The target, a YraN family protein from a Chloroflexota bacterium: MSLLTRRRRRLGEAGEDLAAELLRGQGWEVTARNFRCRQGEIDLVCRRGGEVALVEVKTRLGAGHGAPVEALDGSKRRAMAGCLAEYRAATGWRGPVRFRLVGISLEVLDDVLA

The starting design, a 76-residue minibinder: DKSEIDFLFKLSGKDPKRIQKRVKKLLKELLEDKDVTVVRIIKVSENRYEIKFYVYPDGNSKSVRKVTLTIAVIDL

Structure prediction before any mutation:
Amino acid sequence: MSLLTRRRRRLGEAGEDLAAELLRGQGWEVTARNFRCRQGEIDLVCRRGGEVALVEVKTRLGAGHGAPVEALDGSKRRAMAGCLAEYRAATGWRGPVRFRLVGISLEVLDDVLA
Amino acid sequence: DKSEIDFLFKLSGKDPKRIQKRVKKLLKELLEDKDVTVVRIIKVSENRYEIKFYVYPDGNSKSVRKVTLTIAVIDL
Repeated sequence: MSLLTRRRRRLGEAGEDLAAELLRGQGWEVTARNFRCRQGEIDLVCRRGGEVALVEVKTRLGAGHGAPVEALDGSKRRAMAGCLAEYRAATGWRGPVRFRLVGISLEVLDDVLA
Repeated sequence: DKSEIDFLFKLSGKDPKRIQKRVKKLLKELLEDKDVTVVRIIKVSENRYEIKFYVYPDGNSKSVRKVTLTIAVIDL
């Protein structure tokens, strides 16, 4: 595992930590992280009263437009839908579930001001 | 600039120091212990924020790097 790969993993984890804290501030309880199912993995599972959110967190470097919807491809969307069925089976949850993206973009501009 | 991060916390309803800690950790992973001054938090919409940072790579005020952190929450 290269130093760059370890740094990218740490950046992703820091992004997930920030997303979790923001969601908690909005009244969500983070009930699971990295919920694994047969079709993939959900980054955060959140609950607020009578609803659940299955949350993907995407952290990017560059001028990538904040949190573009294109960051979730069709295979990831299908994986999230499959994980919904497993989530209901594992927990008995029968209430509403929504899918949510938290996009975190970091753009660095080197600039020297005289 | 503490007040700019406090504004983000007021929208989140949580202790602003917890949000500040997570933002600082994220920037540390990107910028490797550079000095960071938070300049401004701009709420763009209900679930989208821009946070602008000034970073001094060598601790010298003559050299500055701008970092824009965008956070968006989107229902799918």

The binder's second helix lies against a target helix carrying L11, A14 and L18, with charged R10, D17 and E21 alongside. Its third strand pairs, backbone to backbone, with the target stretch from F99 to D111. Every structure and change in binding here comes from computational prediction, with nothing measured at the bench. All edits are to the binder, and each candidate is made from, and compared with, the best so far: the working design.

We begin with T70N+I71V, and predicted binding is essentially unchanged. Position 70 keeps its backbone hydrogen bond to target S105, while the shorter V71 trades target L18 for I104. We keep the starting design.

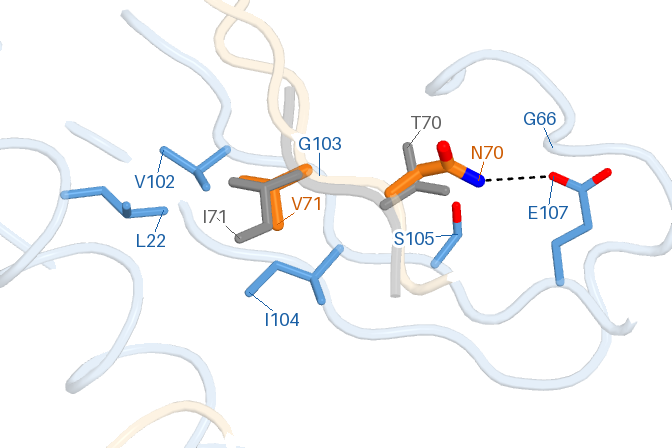
T70N and I71V near target L22, I104 and S105, with old side chains gray, new ones orange and target residues blue. These views use one predicted model apiece and draw its polar contacts as dashes; some don't hold up in repeat predictions, and the text doesn't count them.

R22K+T68I is predicted to bind better. In the helix, K22 still lies against target D17, L18 and E21, though without arginine's salt bridge to D17. In the strand, I68 keeps its backbone bond to target E107 and adds a nonpolar contact with L109. That contact may help, but the edits are not tested apart. This becomes the working design.

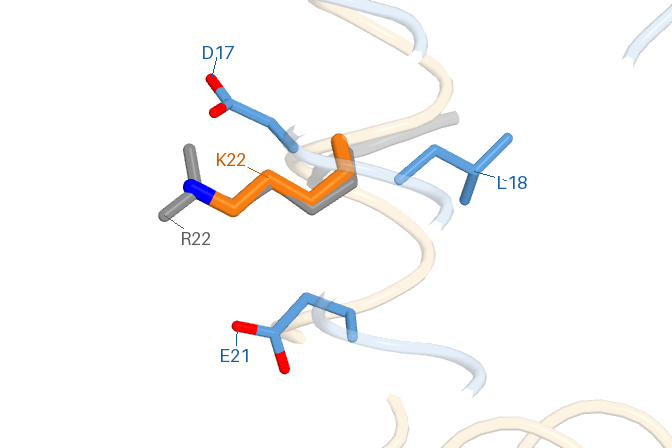
R22K beside target D17, L18 and E21.

With L69I+I74L, predicted binding is reduced. Both strand edits merely move a branch, yet I69 loses target L18, and L74 exchanges side-chain contacts with target V69 and L101 for P68. Shape seems to matter as well as hydrophobicity, and neither edit is kept.

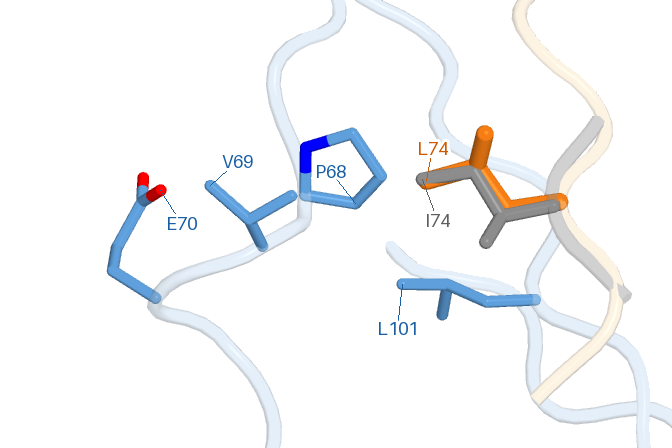
I74L among target P68, V69 and L101.

V67G+V73I comes out ahead in the prediction. Glycine gives up valine's contact with target V108 and only grazes the neighboring strand. I73 moves from target R100 to V102, a natural nonpolar partner, and binder L26 now meets target G15 and I104 instead of L106. The helix may be seated better. Both edits enter the working design.

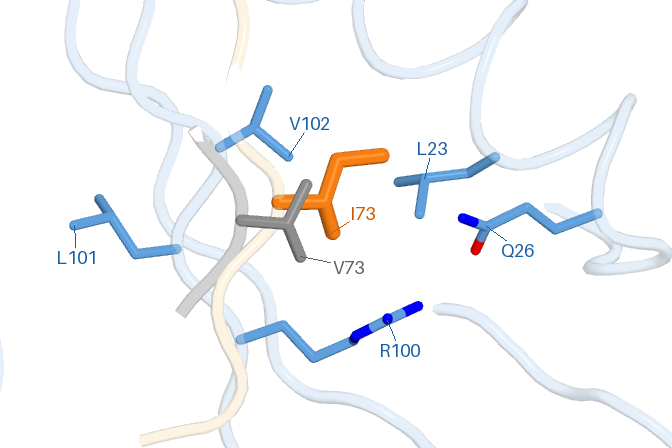
V73I near target R100 and V102.

V23Y+L26M+E32D is predicted to bind worse. Y23 still touches target L18, but M26 leaves target A14, G15 and I104 for D17 and L18. In the loop, D32 swaps contact with target R7 for a salt bridge to R10, which may not make up for the displaced helix contacts. The working design stands.

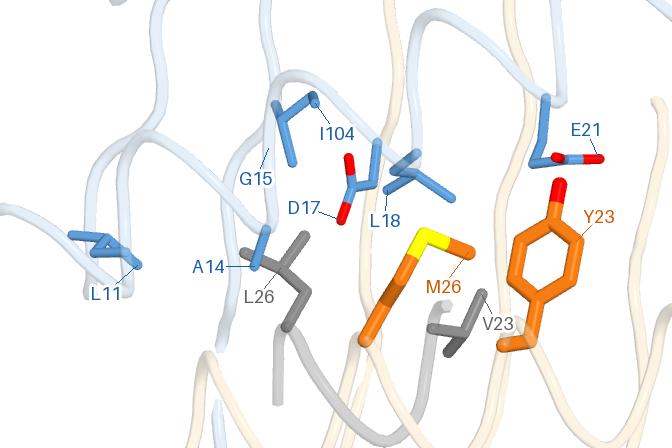
V23Y and L26M near target A14, G15, L18 and I104.

For G67V+A72D, predicted binding is sharply reduced. The restored valine touches target L106 and V108, and D72 adds target P68 while keeping its backbone bond to G103. Binder L26 loses target G15, but the contacts hardly explain so large a drop. We discard the pair.

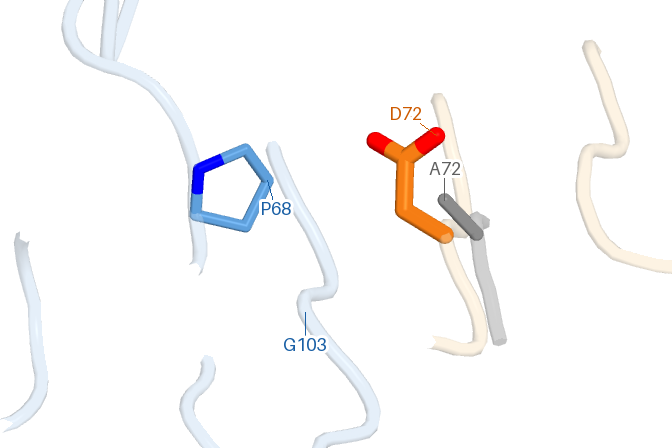
A72D beside target P68 and G103.

D33N+V64R+I71V improves predicted binding. Loop position 33 has no lasting target contact before or after, and R64 loses valine's backbone bond to target A114. V71 releases target L18 but holds L22 and I104. The contacts offer no clear reason for the gain, although both loop edits make the binder more positive, which could suit nearby acidic target residues. All three carry forward.

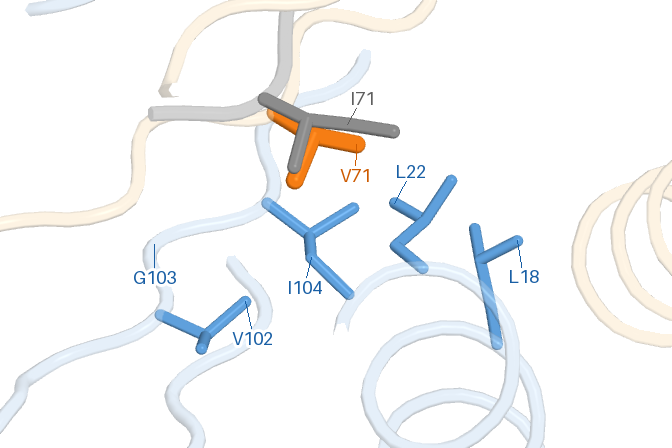
I71V among target L18, L22 and I104.

E29T+G67V+I74L falls far behind in the prediction. T29 stays against target R10 and L11 but cannot form glutamate's salt bridge to R10. L74 loses target P68, and V67 reaches target L106 as binder L30 and L31 lose it. A side chain at 67 may keep the helix from settling. Nothing is retained.

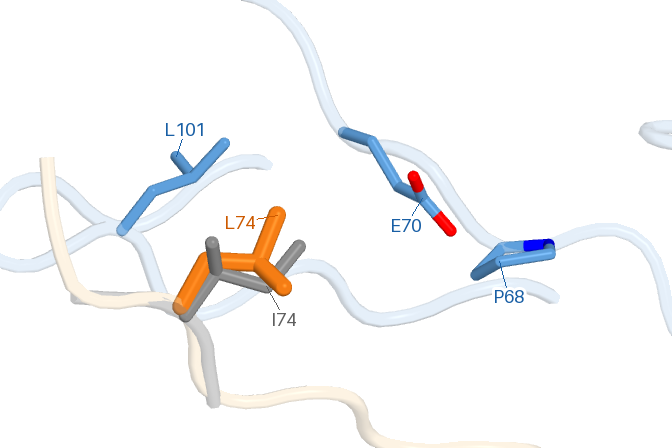
I74L near target P68 and L101.

G67Y+D75E is predicted to bind much worse. Tyrosine contacts target L106 and V108, while binder R65 loses V108. Aspartate at 75 pairs with target R98 and R100, whereas the longer glutamate keeps only R98. Either edit could be costly, and both are dropped.

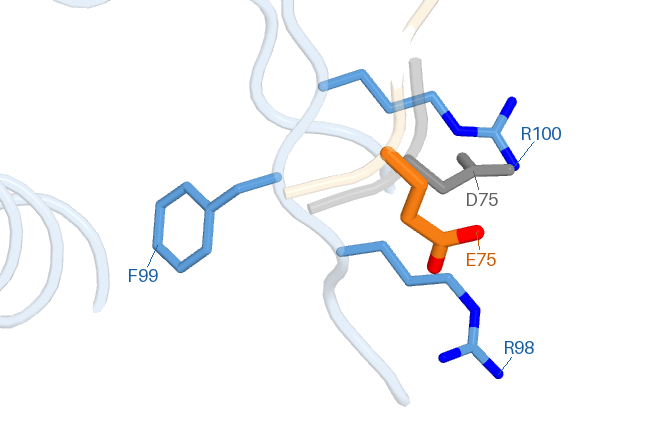
D75E beside target R98 and R100.

L30I+A72D leaves predicted binding about the same. I30 loses target T59 but keeps L11, L61 and L106, and gains a backbone hydrogen bond to R7. D72 preserves the bond to target G103. Its apparent harmlessness here points to G67V as the problem in their earlier pairing. The working design stays.

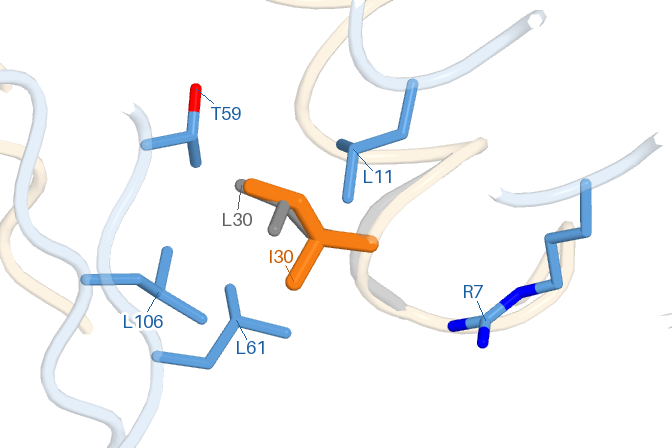
L30I among target R7, L11, T59, L61 and L106.

With R18I+E46M+L69D, predicted binding is greatly reduced. The prediction finds no reliable placement, so the new contacts are unknown. The edits remove R18's salt bridge to target E21, alter a loop residue whose backbone bonds to target Q26, and put a charge where leucine meets target I104 and L106. Burying that charge would plausibly be expensive. We set these aside.

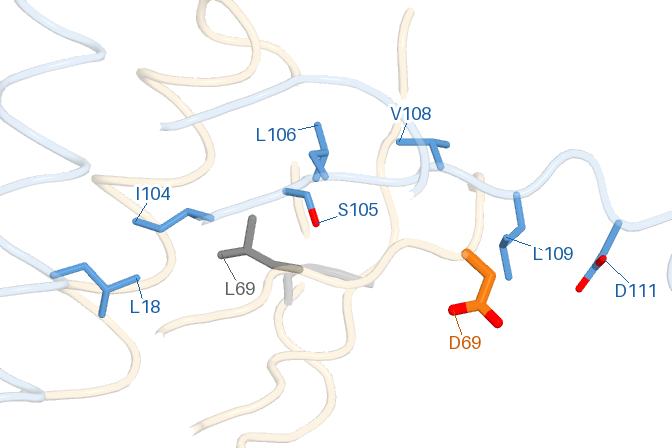
L69D, overlaid on the working design's pose, near target I104 and L106.

E32W+T70A is predicted to bind far worse. Where glutamate only brushes target R7, tryptophan rests against L4 and R7. The binder shifts and its strand slips out of register: position 70 loses its bond to target S105 and sits by V108, while binder V71 bonds to target E107. The bulky ring could pull the binder over, or alanine could weaken the strand. Neither is kept.

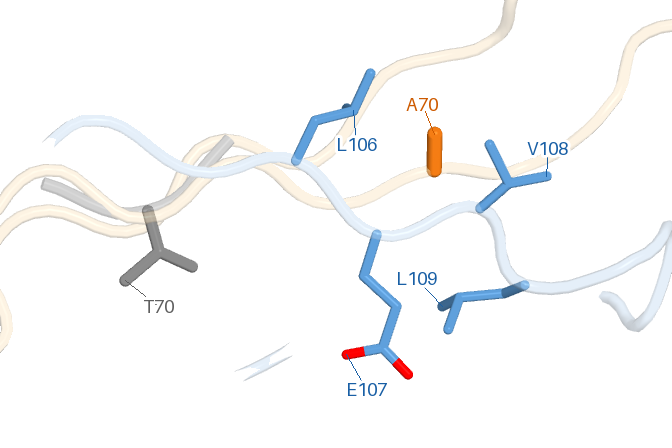
T70A near target E107 and V108, with the old binder overlaid on the new pose.

N47S+A72R makes little difference to predicted binding. The shorter serine loses asparagine's hydrogen bonds to target Q26 and R100. R72 keeps the backbone bond to target G103 and adds a salt bridge to E70. The effects may cancel, or both be small, and the working design remains.

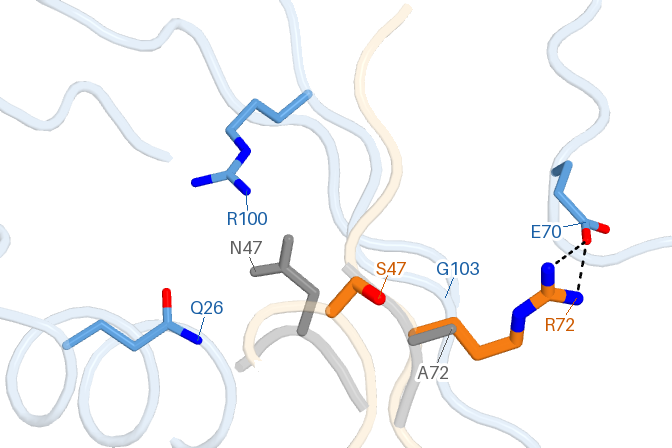
N47S and A72R near target Q26, E70, R100 and G103.

R65K+A72D comes out roughly level in the prediction. Lysine, like arginine, lies along target V108 and pairs with D110, and D72 again bonds to target G103. Position 72 appears to work through its backbone, tolerating either charge. We adopt neither edit.

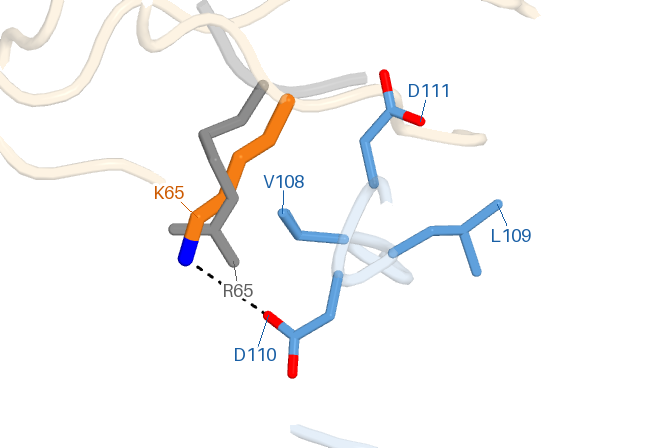
R65K beside target V108 and D110.

For E29D+L69Q+L76P, predicted binding drops steeply, and no placement is trustworthy. D29 shortens the side chain that pairs with target R10, and Q69 is polar where leucine meets target I104 and L106. Proline replaces a leucine nestled among target L72, F99 and L101, and lacks the backbone NH used in strand pairing. Any of these could contribute, and none is kept.

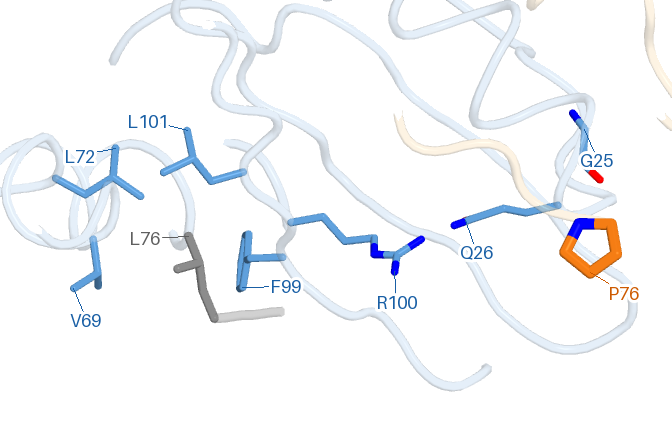
L76P, overlaid on the working design's pose, near target L72, F99 and L101.

K25R+R65Y+I73H lands far behind in the prediction. R25 keeps the salt bridge to target D17 and adds one to E13, and H73 keeps target V102 while hydrogen bonding to Q26. However, Y65 cannot pair by charge with target D110, and binder L26 loses target G15 and I104. Those losses may outweigh the new polar contacts. The working design holds.

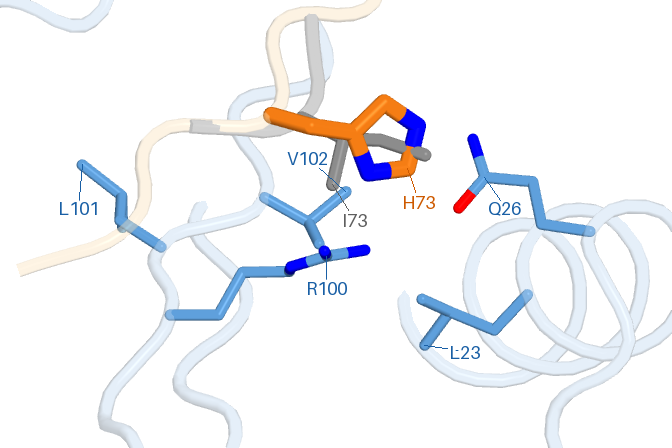
I73H near target Q26 and V102.

I19Y+L31Y reduces predicted binding. Y19 adds target E21 to its contact with L22, but Y31 only skims target L106, against which leucine sits firmly. Binder L26 also loses target G15, suggesting that the larger rings unsettle the helix. These edits are left out too.

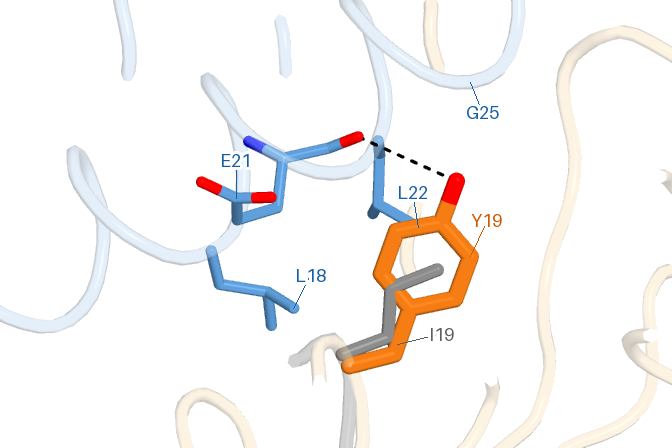
I19Y beside target E21 and L22.

The best design overall carries R22K+D33N+V64R+V67G+T68I+I71V+V73I, and is predicted to bind far better than the start.

Its sequence: DKSEIDFLFKLSGKDPKRIQKKVKKLLKELLENKDVTVVRIIKVSENRYEIKFYVYPDGNSKSRRKGILTVAIIDL

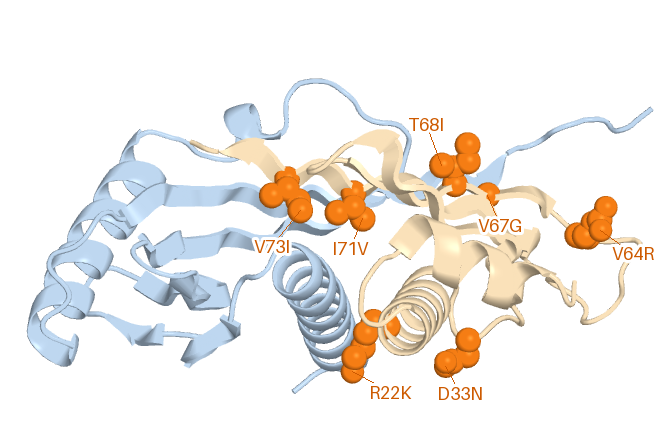
The final complex, with the target pale blue, the binder pale orange and side chains changed from the start as orange spheres.

So what does this target want? The predictions favor a binder strand held in register along target F99 to L109, with aliphatic side chains: leucine at 69 against target I104 and L106, valine or isoleucine at 71, isoleucine at 68, 73 and 74, and leucine at 76. They favor glycine at 67, since every candidate that puts a side chain back there falls far behind. Position 72 is permissive.

On the binder helix, they favor leucine at 26 against target A14, G15 and I104, and aliphatic residues at 30 and 31 against target L106. Around that core they favor complementary charges: binder R18, K25, E29 and D75 facing target E21, D17, R10 and the R98/R100 pair, respectively, and arginine or lysine at 65 facing target D110.

Because the edits come in groups, these preferences are inferences. With that caution, the predictions argue against polar residues at 69, proline at 76, tyrosines on the helix's contact face, and edits that gain a local contact while displacing the helix or the strand.